# Residue replacements in a minibinder against a HicB-like antitoxin

The target was the HicB-like antitoxin of toxin-antitoxin system domain-containing protein from Lentilactobacillus.

Target sequence: MKSDIVIYPVVLVEDGSHYFVEAPDFPNGFTQGDNMIDAIKMAMDLIGNLLQDKTNYPKPSEIGTISLKANEQVVYVSVDLTEFRMQHPEVTKIAVEIPAYLDQLAREHELNLSQVTTSVLKTKFGC

Starting binder: QELSPEERASFREALERGSPEFRQRYRAEVKRLAGGEAEDPRAAMAEFFKEMREEFLERRRENAQ

Here is the predicted structure of the unmutated complex.
């Protein structure tokens, strides 16, 4: 069981009938919510989407270093990236060459090469 | 168009766990803005949510028939 949890500050601004969200550690990291709680949930989703396919993450700002206007609030949000990636899988297609007899054996045994490749990579990198 | 609290919860659920189309559009917009594709990214995100709410409400009206 491996958890990859990140925590980032976000700035919430009430803007008419919505709360606007800015994630200062992410370029143009914006979203919005209907109220403060919804905006926090949307901020978590924003960060998850921005980091889902990354292996390196920006260093979180400390709240004390974030300049706030009078109508702005800052909160930390937490995202479990392990859970996020499981719930929203993002995949790529690659082409590989393998010996023909191994391809034939894999087909005869109904082996899922995508699963095998993924499992080996997870083991190799400690994921 | 503003959503009721119940509609808002349903819209958020649709965005997170519902239609793959809604999720893909949101993810694409987040990535587009992060990559500097918009002159006014704050306004672009606000407009995106306005469009998503309108489409969500339209689909609810169609499904209720």
């Amino acid at each position: 069981m491996k958890s990859d949890i990140v925590i980032y500050p976000v700035v919430l601004v009430e803007d008419g009938s919505h709360y606007f969200v800015e994630a200062p550690d992410f370029p143009n990291g914006f979203t919005q919510g209907d109220n403060m709680i919804d905006a926090i949930k949307m901020a978590m989703d924003l960060i998850g989407n921005l980091l889902q396919d990354k292996t390196n993450y920006p260093k979180p700002s400390e709240i004390g270093t974030i300049s706030l206007k009078a109508n702005e609030q800052v909160v930390y949000v937490s995202v479990d990236l392990t859970e996020f990636r499981m719930q929203h899988p993002e995949v790529t297609k690659i082409a590989v060459e393998i010996p023909a007899y191994l391809d034939q054996l894999a087909r005869e045994h109904e082996l899922n090469l995508s699963q095998v490749t993924t499992s080996v990579l997870k083991t190799k990198f400690g994921c | 168009q503003e959503l009721s609290p119940e509609e808002r919860a349903s819209f958020r659920e649709a965005l997170e766990r519902g239609s793959p189309e809604f999720r893909q559009r949101y993810r694409a917009e987040v990535k587009r803005l992060a990559g500097g594709e918009a002159e006014d990214p704050r306004a672009a995100m606000a407009e995106f949510f306005k469009e998503m709410r309108e489409e969500f409400l339209e689909r609810r009206r169609e499904n209720a028939q």

Each effect described here rests on a computer's assessment of a modelled interface, so neither structures nor outcomes were measured.

## Round 1: P41M

With P41M, the binder's predicted affinity for the target fell sharply. The proline, in binder helix 3, had rested against target N28 and F30, and the variant could not be placed reliably. A compact, rigid ring may suit that spot better than a long, flexible methionine.

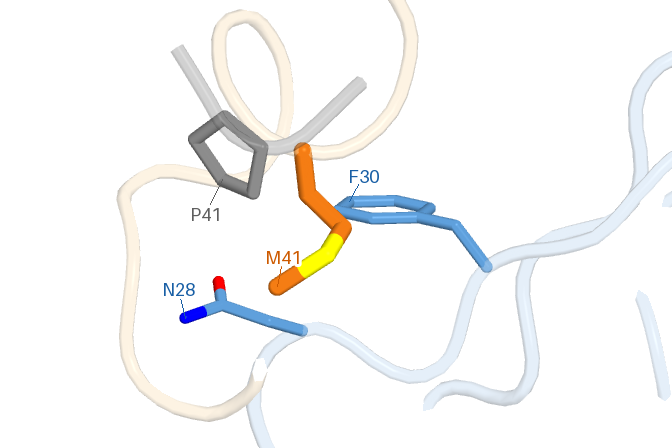
P41M overlaid on the earlier pose beside target N28 and F30, with the old side chain gray, the new one orange and target residues blue. The close-ups each come from a single predicted structure, whose polar contacts are dashed; some don't hold up in repeat predictions, and the text doesn't count them.

## Round 2: Y26P/R42E

The Y26P/R42E variant's modelled engagement with the target likely faded drastically. Binder Y26, in helix 2, had hydrogen-bonded to target T31 and touched M42, while binder R42, in helix 3, lay against target F20. No dependable pose emerged. Proline can disrupt a helix, and glutamate could be repelled by target D15 and E22, but the two effects could not be separated.

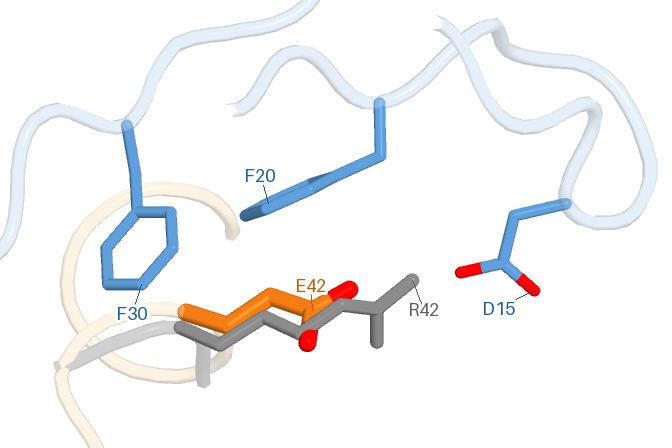
R42E overlaid on the earlier pose, with target D15, F20 and F30.

## Round 3: R8K/R23H

In our computational screen, R8K/R23H was predicted to strengthen binding, and it became the running best. In binder helix 1, lysine kept the arginine's contact with target D34. In helix 2, histidine still leaned on target H88 but without the arginine's hydrogen bond. Binder Y26 gained a hydrogen bond to the target M42 backbone and a contact with D45. That closer seating may have helped, though neither replacement could be credited alone.

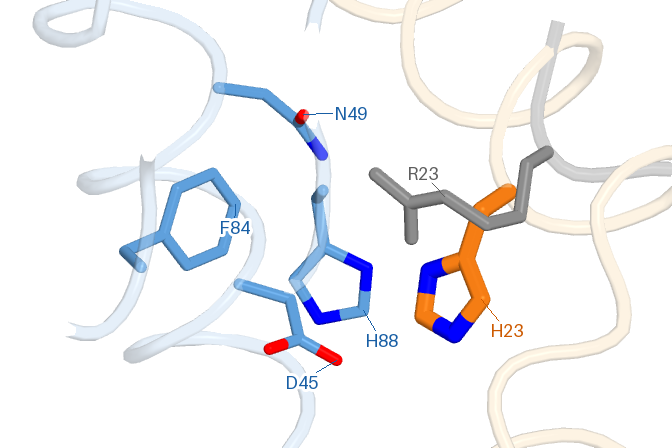
R23H with target D45, N49, F84 and H88.

## Round 4: A46K

With A46K, predicted affinity rose, and the replacement was carried forward. The alanine in binder helix 3 had touched only target F20. Lysine kept that contact and formed a salt bridge with target D15, while binder R42 gained one with target E22. Long, positive side chains seem suited to this strand surface, where they can lie across an aromatic ring and reach the acids beside it.

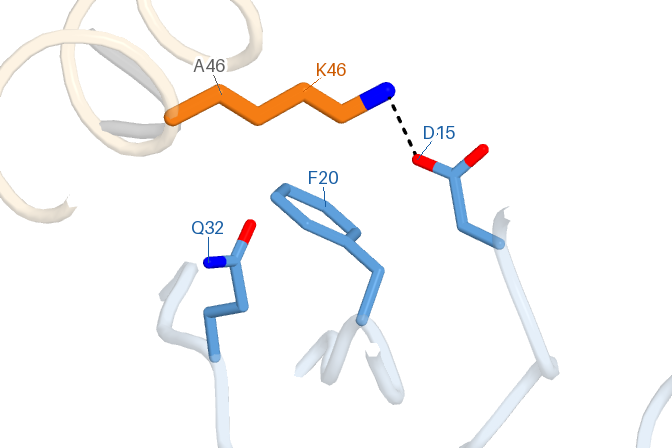
A46K with target D15, F20 and Q32.

## Round 5: E2D/R12I

The E2D/R12I variant's modelled engagement likely remained steady, and the running best stood. Binder E2, in the opening loop, had hydrogen-bonded to target S17. Binder R12, in helix 1, had formed a salt bridge with target D38 and touched K41 and M42. Neither new residue made a lasting contact, which suggests that these interactions contributed little overall.

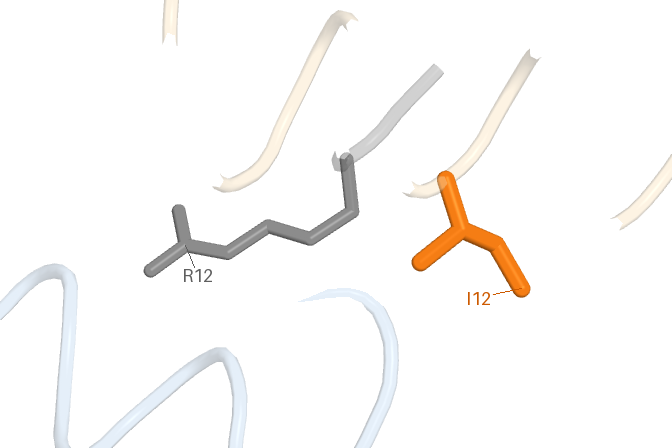
R12I, with the old binder overlaid on the new pose and no target residue near enough to draw.

## Round 6: A34L/F49W

Our screen predicted that A34L/F49W would weaken binding severely. Binder A34, in helix 2, had only grazed target P27, N28 and L50, whereas binder F49, in helix 3, sat against target T31, Q32 and M42. The variant had no trustworthy pose. Both replacements added bulk, so crowding was plausible at either site.

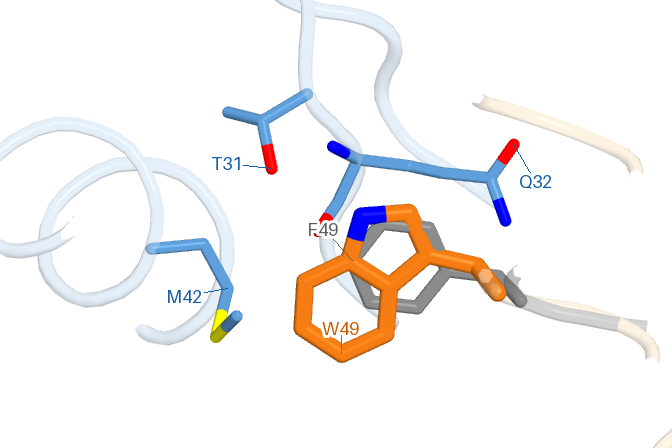
F49W overlaid on the earlier pose, with target T31, Q32 and M42.

## Round 7: E16L

With E16L, computed affinity rose, giving a new running best. The glutamate in binder helix 1 had scarcely reached target K41, while leucine settled against target M42 and D45. It probably helped by covering the methionine and removing a negative charge near the aspartate.

Elsewhere, binder R27 gained a hydrogen bond to target Q52, and binder M45 reached target F20. The improvement came even though binder H23 left target H88, binder Y26 lost its bond to the target M42 backbone, and binder R12 approached the like-charged target K41.

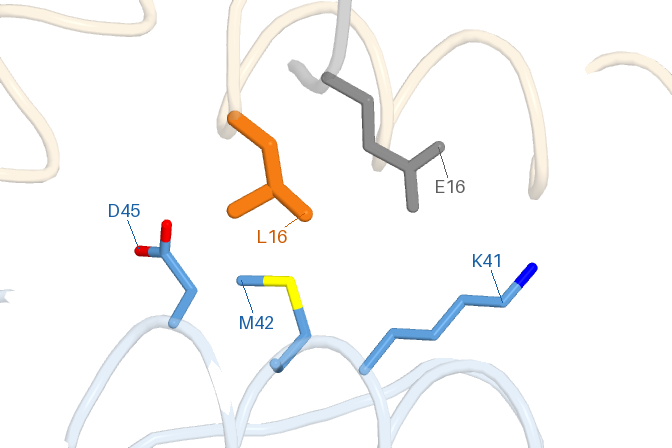
E16L with target K41, M42 and D45.

## Round 8: L33V

The L33V variant's predicted engagement likely held steady, so leucine was retained. Binder L33, in helix 2, had made a backbone hydrogen bond to target N28. Valine lost it and merely brushed target N28 and F30, so that bond appeared dispensable.

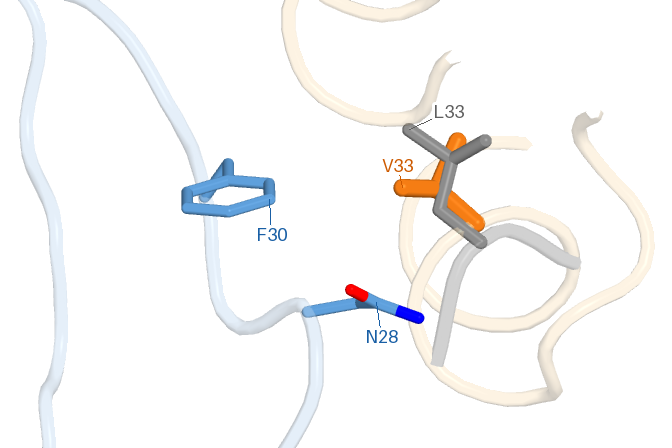
L33V with target N28 and F30.

## Round 9: R42Y

In the screen, R42Y was predicted to weaken binding. Tyrosine preserved the binder arginine's packing against target F20 and F30 but could not replace its salt bridge with E22. As with binder K46, positive charge appeared to add something that packing alone did not.

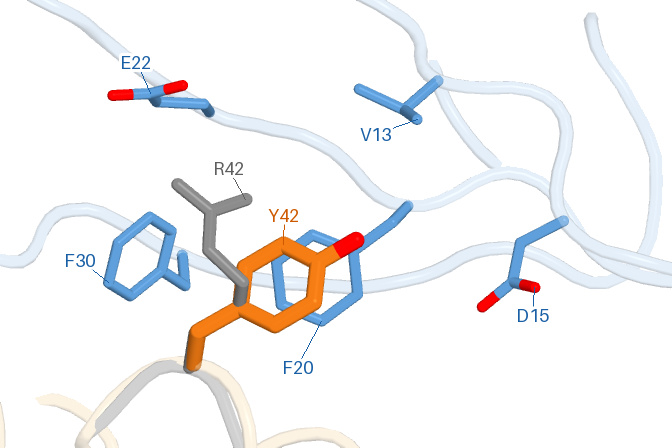
R42Y with target V13, D15, F20, E22 and F30.

## Round 10: L33D

With L33D, predicted affinity fell. The backbone hydrogen bond to target N28 survived, but binder R27 and R53 lost their hydrogen bonds to target Q52 and Q32, respectively. Aspartate is charged and a poor helix former, so it may have unsettled the way the binder sat.

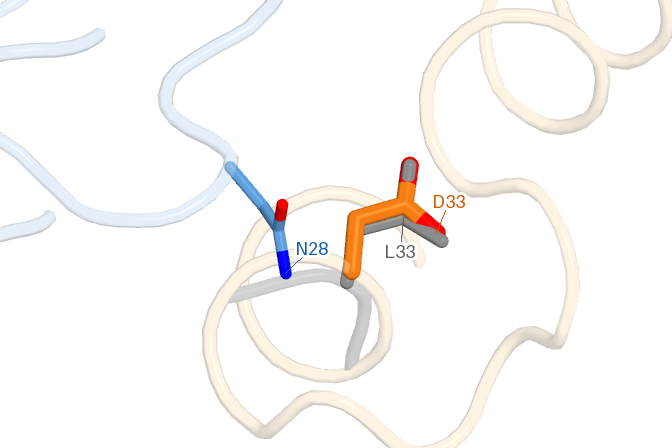
L33D with target N28.

## Round 11: L33F

The L33F variant's modelled engagement likely faded a great deal. Again the backbone bond to target N28 remained. Binder M45 lost target T31, while binder R27 gained contacts with target N49 and H88, and binder K31 with target N49. The ring may have nudged the helices out of place, although the contacts did not explain so large a drop. Of the residues tried here, the aliphatic leucine and valine fared best.

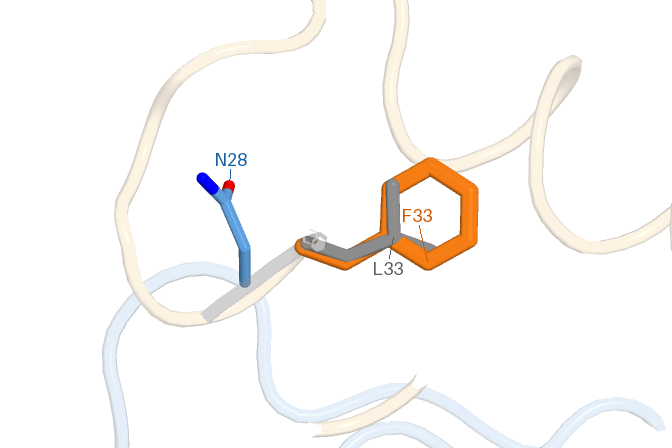
L33F with target N28.

## Round 12: F49W/R53K

Our screen predicted weaker binding for F49W/R53K, both in binder helix 3. Tryptophan kept target Q32 and M42, gave up T31, and reached G33 and D34, hydrogen-bonding to the latter. Lysine kept the arginine's salt bridge with target D34 but lost its packing on H18 and its hydrogen bonds to H18 and Q32, plausibly because an amine cannot span partners as a guanidinium group can. Either replacement could have been responsible, since F49W was never tried alone.

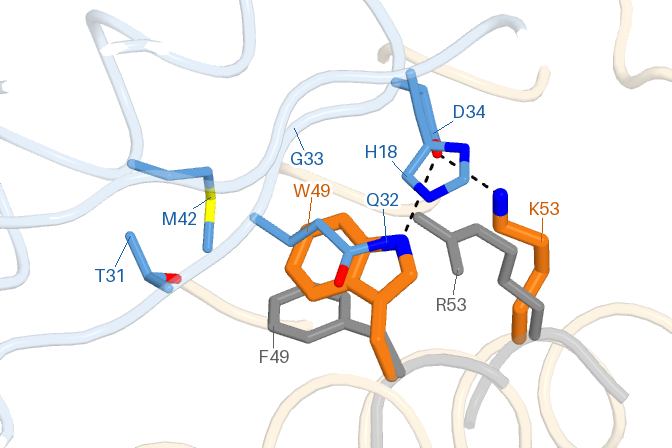
F49W/R53K with target H18, T31, Q32, G33, D34 and M42.

## Round 13: F11Y

With F11Y, predicted affinity dropped steeply. Binder F11, in helix 1, had only skimmed target D34, and tyrosine made no consistent contact. Binder R12 moved from target K41 toward D34, binder H23 regained target H88, and binder R27 lost its bond to target Q52. These shifts did not clearly account for the loss. The added hydroxyl may have disturbed the binder's own packing.

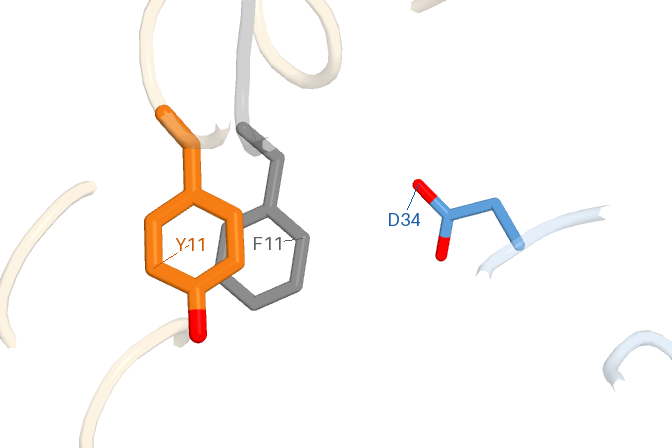
F11Y with target D34.

## Round 14: M45Y

The M45Y variant's computed engagement likely faded markedly. The methionine in binder helix 3 had nestled against target F20, F30 and T31. Tyrosine kept these and added hydrogen bonds to target T31 and the Q32 backbone. However, binder V30 lost target L46 and L50, and binder F49 lost target T31, while binder R27 and K31 shifted much as they had with L33F. The rigid ring probably made its local gains at the expense of the surrounding packing.

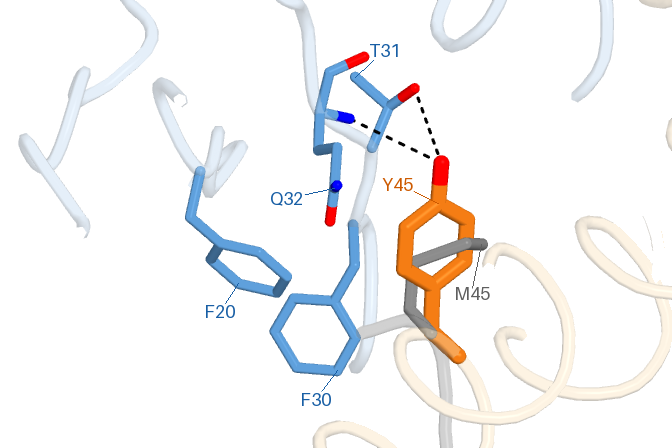
M45Y with target F20, F30, T31 and Q32.

## Round 15: Y26L

In the screen, Y26L was predicted to weaken binding greatly. Leucine retained neither the binder tyrosine's hydrogen bond to target T31 nor its contact with M42, and the whole pose shifted. Binder R12 left target D38 and K41, and new pairings appeared, including binder D40 with target K69. Tyrosine's reach and hydroxyl probably anchored the original arrangement, which also fits the result for Y26P/R42E.

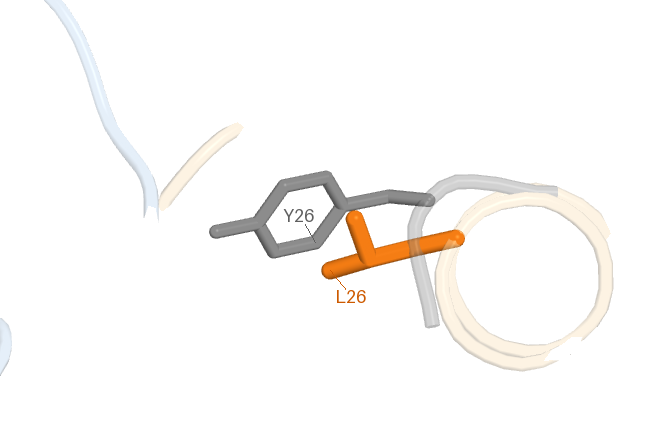
Y26L, with the old binder overlaid on the new pose and no target residue within drawing range.

## Round 16: Q24R/E62R

With Q24R/E62R, predicted affinity fell. Neither binder position, in helices 2 and 3 respectively, had a stable target contact before or after. Binder R53 lost its hydrogen bond to target Q32, but the contacts otherwise left the result unexplained.

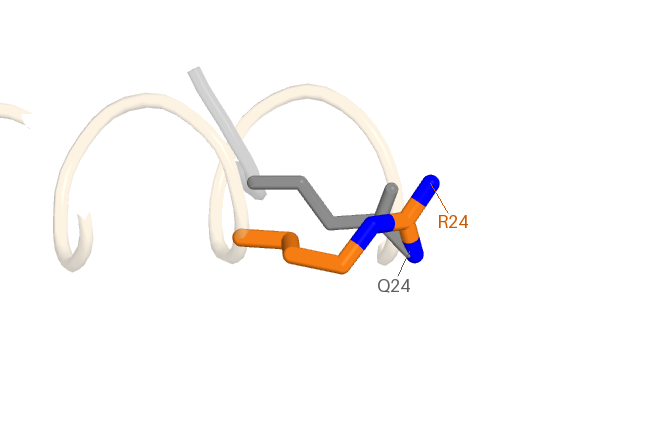
Q24R, with no target residue close enough to show.

## The resulting design and what the predictions favored

The best design overall came from round 7 and carried R8K/E16L/R23H/A46K. Its interface was modelled with confidence, and it was predicted to bind far better than the starting design.

Final binder: QELSPEEKASFREALLRGSPEFHQRYRAEVKRLAGGEAEDPRAAMKEFFKEMREEFLERRRENAQ

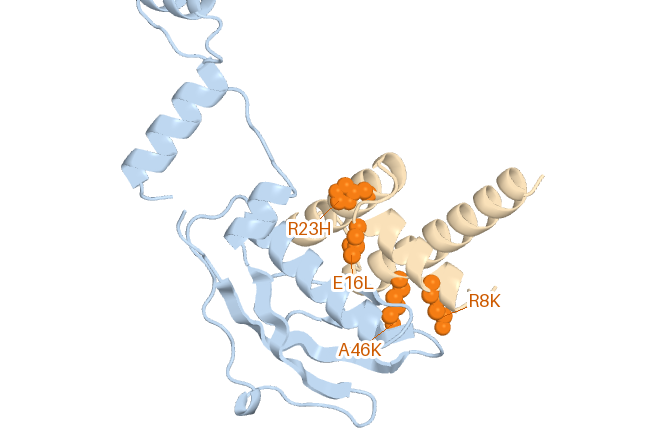
The final complex, with the target pale blue, the binder pale orange and side chains differing from the start as orange spheres.

The predictions favored a closely fitted center on the binder: tyrosine at 26 for target T31 and M42, proline at 41 against target N28 and F30, and flexible methionine at 45 over target F20, F30 and T31. Leucine at 16 extended the cover of target M42. Binder V30 and F49 completed this packing, though neither was varied alone.

Around that center, they favored positive side chains at binder 42 and 46, facing target E22 and D15. Binder R53 linked target H18, Q32 and D34, and binder R27 and K31 paired with target E90, but their individual worth was not isolated. Binder positions 2 and 12 appeared tolerant, and 33 accepted leucine or valine.

The predictions argued against aromatic rings at binder 33 and 45, aspartate at 33, tyrosine in place of F11 or R42, and giving up Y26 or P41. New hydrogen bonds did not pay when the neighboring hydrophobic contacts were lost along the way.